The target is a DUF1834 family protein from Pseudomonadota.

Target sequence: MIALIEAAIVQRLRQGLGKLVTGVHSYGGELDDEGLYQVVQQLPAAWVTFAGIDKTEAVKTSRTKHKAEAKFVVMVAARSLRSEEASRAGGIGHWEIGSYQLIYAVRRLLANQDLGLAIDKLQPRAVRTLFNGRMERQEAMSVYACEFATHWIEEALDNGRWPAYRRPLRRQPAIPAAPTKSL

Starting minibinder: MDEEELREFIRMAQEFARNFREMMRDIQRDSSYYGADEEEVRETFGRMFGFLMGIIIFFFLIALRRRRRRR

Backbone model:
């Protein structure tokens, strides 16, 4: 279930963000140290990672079912998202306007989505600033973490068989561009 | 790298490390893990910390190179 949700989040963000980012990745797919220079040159980008399970309680009417809670973090990094129409952005200044737009887009794309899976709709949680730095007028970088939670029901292995968890219960995500086999 | 440049870098790295640690503390406080999942999540976030720190380091180095070219 975790891998399916992570892949679905990545696919949803790839389709929805389009050219706002150079890429959306699962954490397991990022480059090695030799590729870090290229990553910095290809910002903005996003990474999706699993952040843990918090099991809340058994389902009241069942002895074989439990409600699982999973947390996911979408990290976004931006070097300087510029928009000429954003000249009226007050507060932090013009160098961060694109970062706020990117955070907003990520949260809107994922909020209240079940991603075509047998899960509860994703709920946005905290947004955290991890880094915010400016070296020159045009050299700014920011890193944010956008947290999400979802729940699903798990069933115990009373018969000793591996459950259909390995068989996808989800349909292919409804992604209009180019549906690919699930990961 | 001169002393002022090093001080700038240390300040930036400390900001990121503190914010990342606070995020990890909050996530771990609100979460429970079953079996080895806690260790795997901790290792995953540790690698993510190193990856993001590397991006910040390269950002700093690139910005310094451009500053030196102009001045």
């Amino acid at each position: 279930m975790i891998a399916l949700i992570e892949a679905a989040i990545v696919q949803r963000l790839r389709q929805g963000l389009g050219k706002l980012v150079t890429g959306v990745h699962s954490y397991g797919g990022e480059l090695d140290d030799e590729g870090l220079y290229q990553v910095v040159q290809q910002l903005p980008a996003a990474w999706v990672t699993f952040a843990g399970i918090d099991k809340t309680e058994a389902v009241k009417t069942s002895r074989t079912k439990h409600k699982a809670e999973a947390k996911f973090v979408v990290m976004v990094a931006a070097r300087s998202l510029r928009s000429e129409e954003a000249s009226r952005a007050g507060g932090i200044g013009h160098w961060e306007i694109g970062s706020y737009q990117l955070i907003y887009a990520v949260r809107r794309l994922l909020a209240n989505q079940d991603l075509g899976l047998a899960i509860d709709k994703l709920q946005p949680r905290a947004v955290r600033t991890l880094f915010n730095g400016r070296m020159e007028r045009q050299e700014a970088m920011s890193v944010y973490a956008c947290e999400f939670a979802t729940h699903w029901i798990e069933e115990a292995l009373d018969n000793g068989r591996w459950p259909a968890y390995r068989r996808p219960l989800r349909r292919q995500p409804a992604i209009p561009a180019a549906p690919t086999k699930s990961l | 790298m001169d002393e002022e440049e090093l001080r700038e870098f240390i300040r930036m790295a400390q900001e990121f490390a503190r914010n990342f640690r606070e995020m990890m503390r909050d996530i771990q406080r609100d979460s429970s893990y079953y079996g080895a999942d806690e260790e795997e999540v901790r290792e995953t976030f540790g690698r993510m910390f190193g990856f993001l720190m590397g991006i910040i380091i390269f950002f700093f180095l690139i910005a310094l190179r451009r500053r030196r070219r102009r001045r």

All structures and binding effects described here are computed predictions, not measurements.

## Mutant 1

The binder swaps M23→D/V41→N are predicted to diminish binding sharply. In the parent sequence, M23 of helix 1 lies against target R128 and L130, and V41 of helix 2 against target F50 and A51. The mutant cannot be placed reliably, perhaps because polar groups are costly to bury on these largely nonpolar patches. It is dropped.

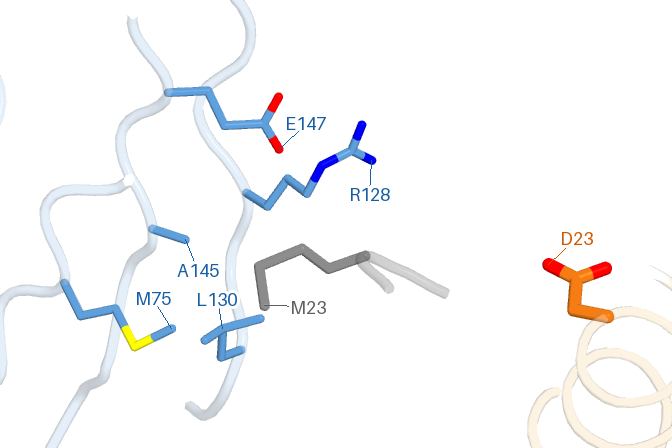
M23→D, laid onto the parent's pose near target M75, R128 and L130, with the old side chain gray, the new one orange and target residues blue. Here and below, any dashes link polar atoms that lie close in one sampled model; a bond that most other predictions lack is treated as absent in the text.

## Mutant 2

With Y34→N/T44→R, predicted affinity increases. In the binder's loop, Y34 only grazes target I53, and N34 makes no lasting contact. On helix 2, T44 rests on target Y27, whereas the longer R44 forms a salt bridge with target E6, hydrogen-bonds to T49 and packs against F50. Arginine's reach and charge offer a likely explanation, although neither swap is tested alone. This mutant becomes the parent sequence.

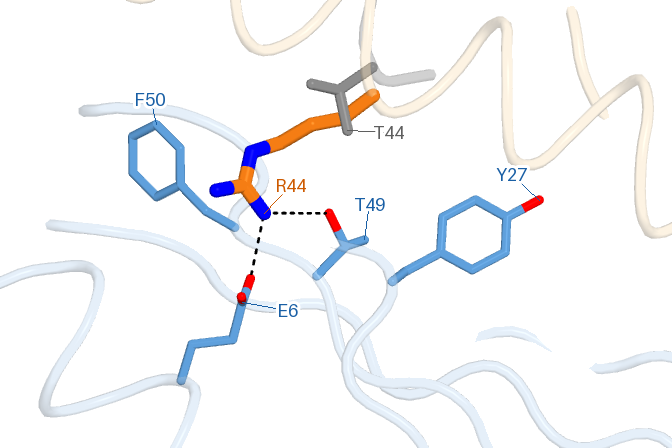
T44→R with target E6, Y27, T49 and F50.

## Mutant 3

Y33→I/F59→Y leaves predicted affinity essentially unchanged. Binder loop residue Y33 packs on target I53 and T56 and hydrogen-bonds to the latter; isoleucine touches only G52 and I53. On helix 2, Y59 keeps the phenylalanine's contacts with target R79 and M141, adding L43 and a hydrogen bond to the V40 backbone. Gain and loss may cancel, or both may be minor. The parent sequence stays.

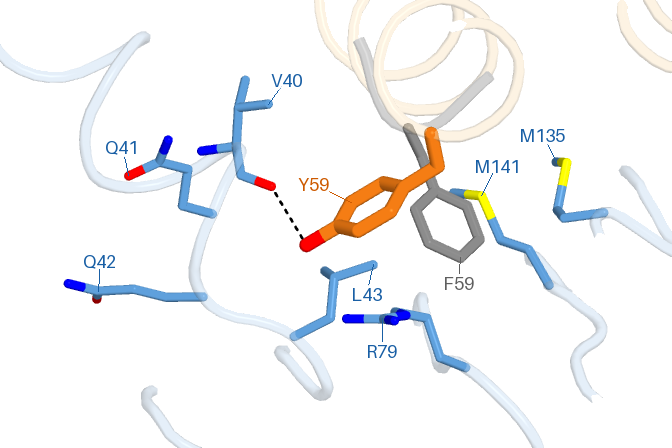
F59→Y with target V40, L43, R79 and M141.

## Mutant 4

F16→I/F20→Q is expected to be a much weaker binder. Both phenylalanines project from binder helix 1, F16 onto target L130 and F131, and F20 onto M75 and L130. The mutant has no dependable pose and is discarded. A smaller branched chain and a polar amide probably cover this hydrophobic surface poorly.

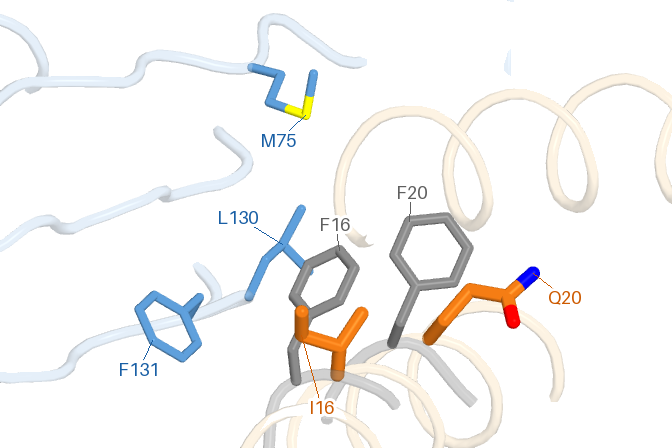
F16→I/F20→Q with target M75, L130 and F131.

## Mutant 5

Predicted binding holds steady with Y33→E/F59→Y. Binder Y59 repeats its hydrogen bond to the target V40 backbone. E33 gives up the tyrosine's contacts and merely brushes target K55, while neighboring binder S32 loses its hydrogen bonding to target D54. Since two very different residues at 33 give similar results, this loop seems to contribute little. The parent sequence is kept.

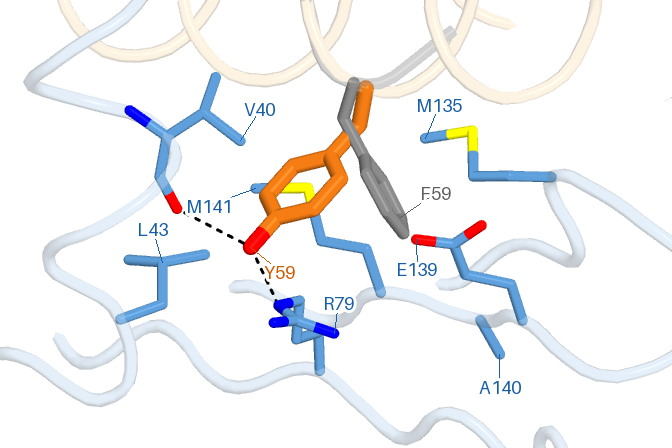
F59→Y with target V40, L43, R79 and M141.

## Mutant 6

For V41→T/R44→T, both on binder helix 2, predicted affinity decreases. Restoring threonine at 44 removes the salt bridge to target E6 and the hydrogen bond to T49. T41, though shaped like valine, is more polar and hardly reaches target A51 and G52. Binder F45 also slips off target T49 and V73. The result fits a useful role for R44, but either swap could be responsible, and neither is retained.

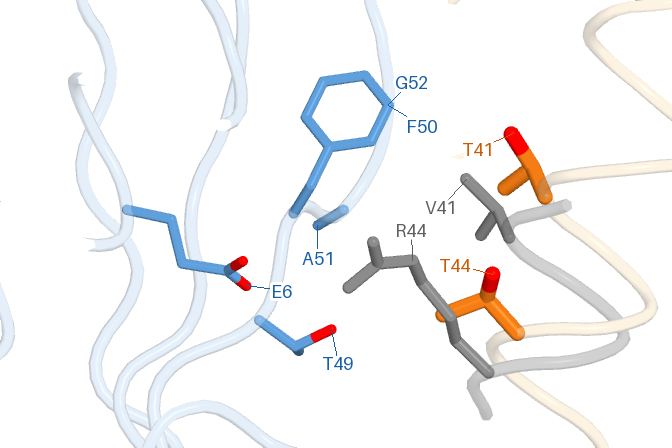
V41→T/R44→T with target E6, T49, F50, A51 and G52.

## Mutant 7

F59→W/I62→E, further along binder helix 2, is predicted to boost binding. Where F59 meets target R79 and M141, the larger tryptophan spreads across F131, G133, M135, A140 and M141. I62 has no persistent partner, but glutamate hydrogen-bonds to target Q41 and forms a salt bridge with R79. The swaps plausibly complement each other, with the ring covering nonpolar surface and the acid pairing with the arginine that the ring leaves. Their separate contributions are unknown. This mutant is the new parent sequence.

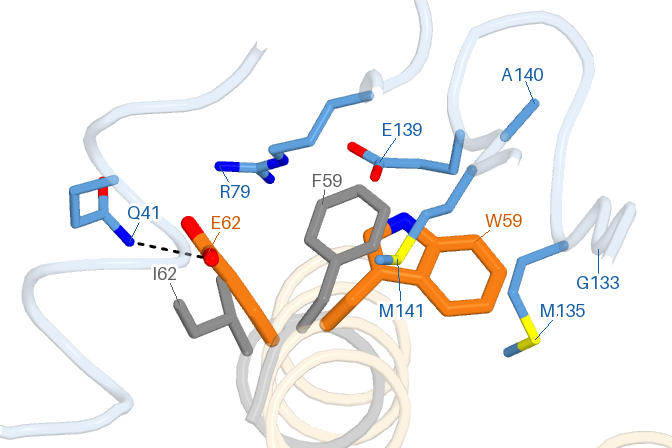
F59→W/I62→E with target Q41, R79, G133, M135, A140 and M141.

## Mutant 8

Predicted affinity decreases steeply with F16→I/S32→R. On binder helix 1, I16 still touches target F131 but no longer L130, and binder F20 and M23 lose target M75. Position 32, in the loop, is only loosely engaged as either serine or arginine. F16→I also appears in mutant 4, which casts suspicion on the loss of the ring without proving it. The mutant is set aside.

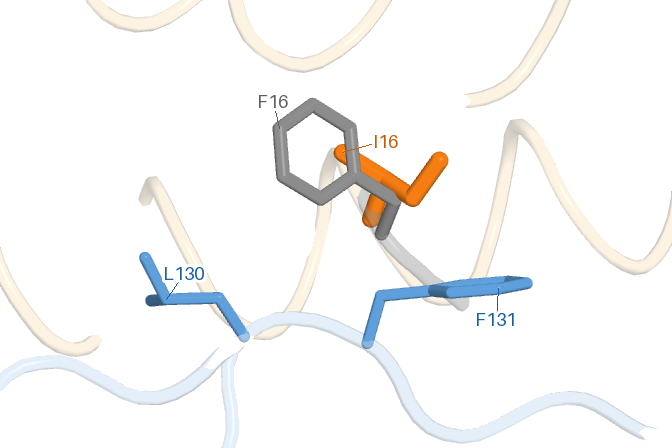
F16→I with target L130 and F131.

## Mutant 9

D37→Y/E38→Y is expected to bind about as well as the parent sequence, which stays. Early in binder helix 2, D37 touches target F50, and tyrosine extends that contact to I2 and I53. Position 38 finds no steady partner with either side chain. The contacts do not explain why the extra packing brings no benefit.

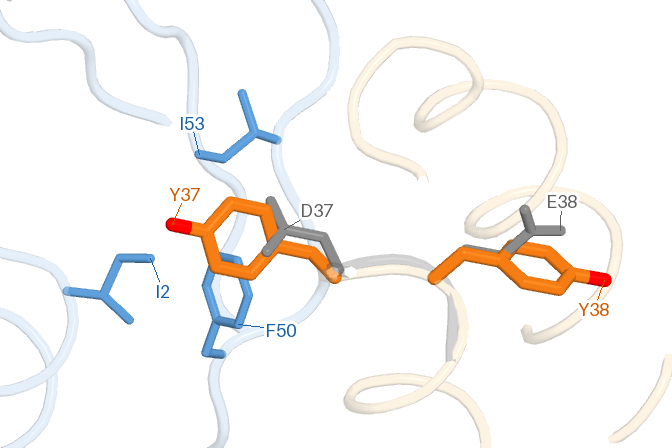
D37→Y/E38→Y with target I2, F50 and I53.

## Mutant 10

D37→Y/M48→I makes no appreciable difference to predicted binding. Binder Y37 packs as before. In the middle of helix 2, I48 preserves methionine's contacts with target Y27 and M75 while trading W47 for T49, suggesting that this site accepts another aliphatic shape. Neither swap is carried forward.

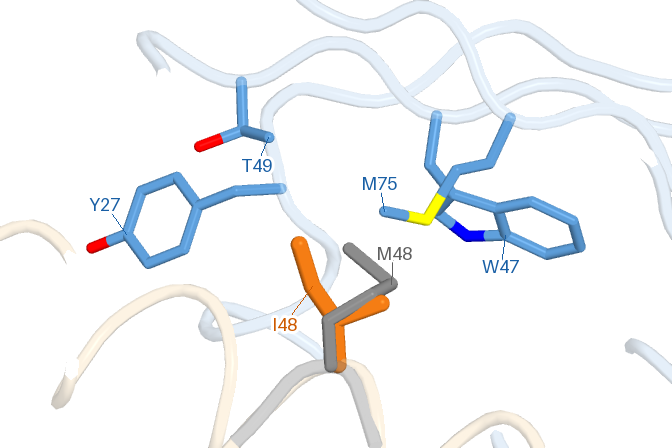
M48→I with target Y27, W47, T49 and M75.

## Mutant 11

With D37→Y/A63→V, predicted affinity again stays level. Binder Y37 covers the same patch, and late in helix 2, valine meets target M135 and E139 just as alanine does. There appears to be room for the added bulk but no new partner for it. The parent sequence remains.

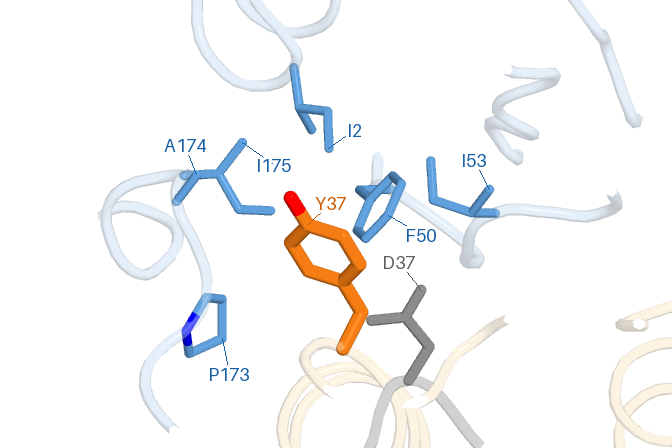
D37→Y with target I2, F50 and I53.

## Mutant 12

I27→K/L64→P is expected to be a weaker binder. On binder helix 1, I27 packs against target A51; lysine instead lies along K71 and forms a salt bridge with E147. On helix 2, proline loses the leucine's contact with target M135 and, lacking a backbone NH, may distort the helix. The new charge pair apparently cannot offset these losses, and the mutant is dropped.

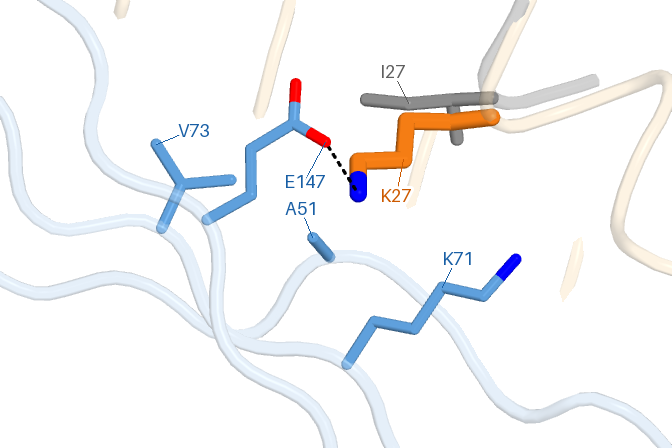
I27→K with target A51, K71 and E147.

## Mutant 13

D30→E/D37→Y is predicted to be neutral for binding. At the end of binder helix 1, D30 only skims target D54 and K71. The longer glutamate forms a salt bridge with K71 but also approaches the negatively charged E147, so attraction and repulsion may balance. Binder Y37 makes its usual contacts, and the parent sequence stands.

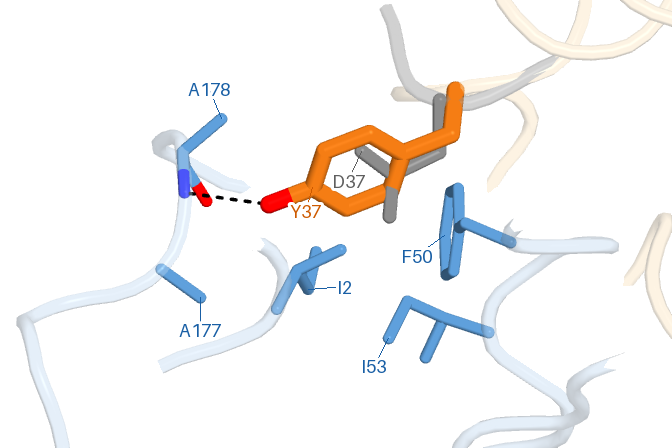
D37→Y with target I2, F50 and I53.

## Mutant 14

Little changes in predicted affinity with E15→K/E43→V. On binder helix 1, lysine forfeits the hydrogen bond from E15 to the target N132 backbone. On helix 2, E43 has no regular contact and valine just grazes target Y27. Both positions seem peripheral, and neither swap is kept.

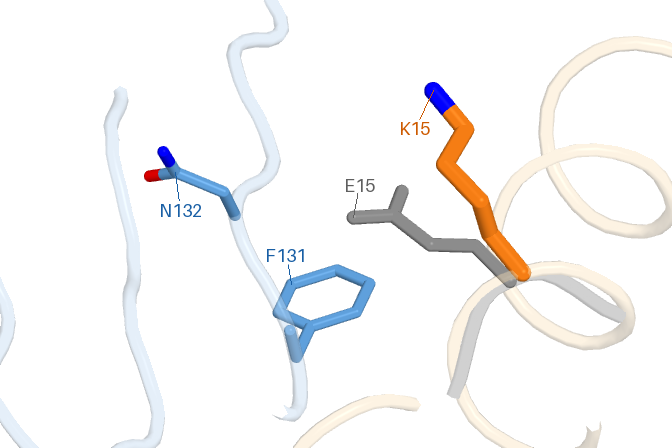
E15→K with target F131 and N132.

## Mutant 15

E8→I/F51→Y is expected to match the parent sequence in affinity and does not replace it. Early in binder helix 1, isoleucine largely loses the contact of E8 with target M135. On helix 2, Y51 retains the phenylalanine's packing on target L31, V39 and W47, exchanging L36 for G28 and G29. Keeping the ring probably preserves what this pocket needs.

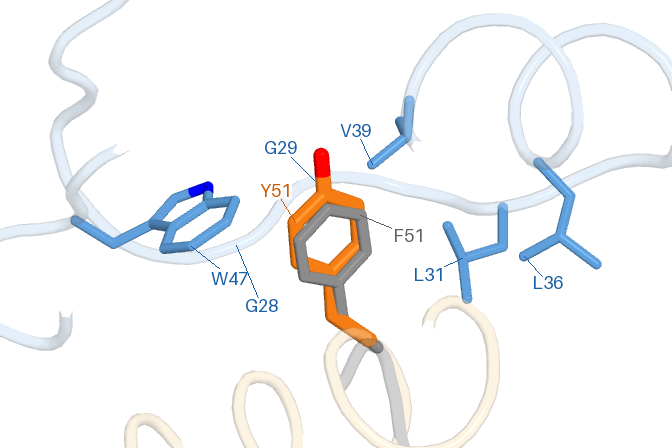
F51→Y with target G28, G29, L31, L36, V39 and W47.

## Mutant 16

R66→W/R70→K has no clear effect on predicted binding. Near the binder's C-terminus, the arginines form salt bridges with target E139 and E136, respectively, and both are lost. Such pairs may be worth little when exposed to water, and removing R66 may also relieve repulsion from target R79. The parent sequence is retained.

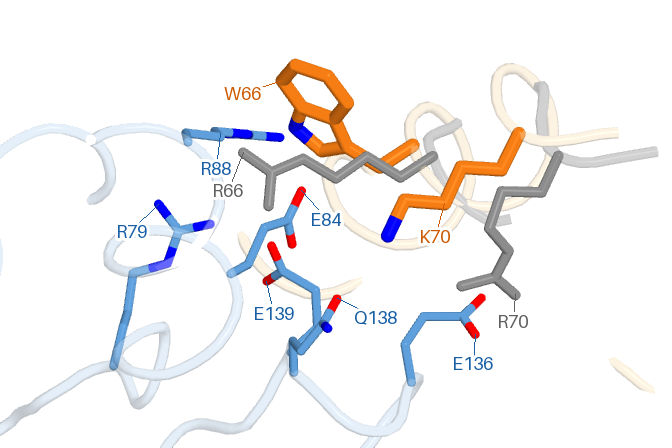
R66→W/R70→K with target R79, R88, E136 and E139.

## Mutant 17

Predicted affinity is much the same with D26→N/I55→V. On binder helix 1, N26 still lies against target R128 but cannot form the aspartate's salt bridge. On helix 2, the shorter V55 keeps target V40 and M141 while losing V39 and W47. The contacts alone do not explain this tolerance. The parent sequence stays.

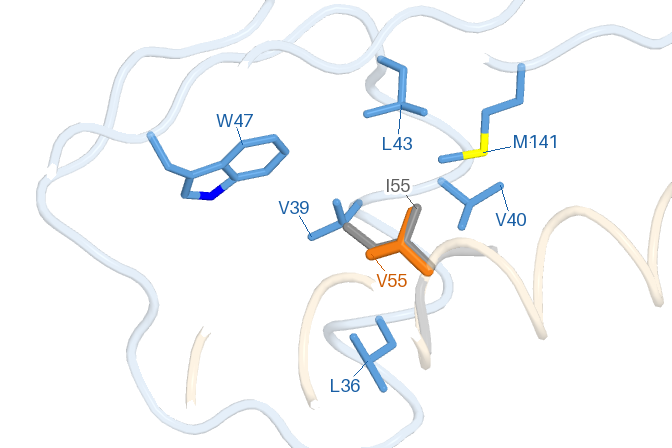
I55→V with target V39, V40, W47 and M141.

## Mutant 18

F16→L/I27→W, both on binder helix 1, is predicted to diminish binding. L16 keeps target L130 but loses F131, and W27, despite its size, packs only on target A51, as isoleucine does. Binder F20 and M23 again lose target M75. Neither aliphatic replacement for F16 appears able to span both L130 and F131, although W27 may share the blame here. The mutant is discarded.

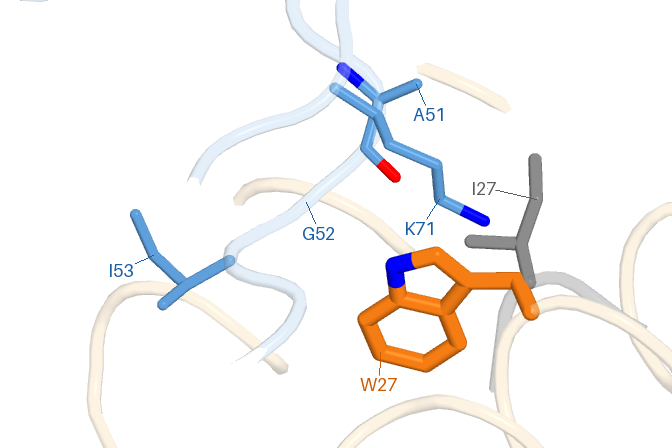
I27→W with target A51, G52, I53 and K71.

## The resulting design

The best design is mutant 7, which carries Y34→N/T44→R/F59→W/I62→E. It is expected to be a much stronger binder than the starting design, and its interface is modelled with confidence.

Final sequence: MDEEELREFIRMAQEFARNFREMMRDIQRDSSYNGADEEEVRERFGRMFGFLMGIIIFWFLEALRRRRRRR

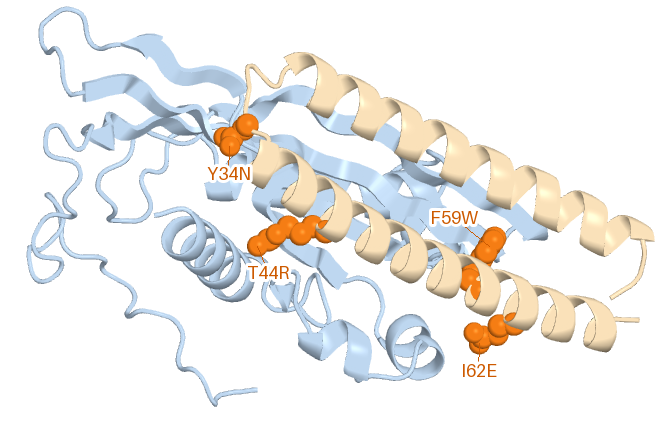
The final complex, with the target pale blue, the binder pale orange and side chains that differ from the start as orange spheres.

The predictions favor a continuous hydrophobic face across both binder helices. On helix 1, that means aromatic F16 and F20 and nonpolar M23 over the target's M75, L130 and F131 patch, with a medium-sized aliphatic residue at 27 against target A51. On helix 2, nonpolar V41, F45 and M48 cover the target strands around A51 and M75, while a ring at 51 and an aliphatic residue at 55 sit by target V39 and W47. The predicted gains come with arginine at 44, facing target E6 and T49, and with tryptophan at 59, over target M135 and M141, paired with glutamate at 62, facing target Q41 and R79.

Because every swap is tested with a partner, the cautions are inferences. The predictions argue against shrinking F16, placing polar residues at binder positions 20, 23 or 41, putting lysine or tryptophan at 27, and introducing proline into helix 2. Extra packing at binder position 37 brings no predicted advantage, and the salt bridges made by D26, R66 and R70 appear dispensable.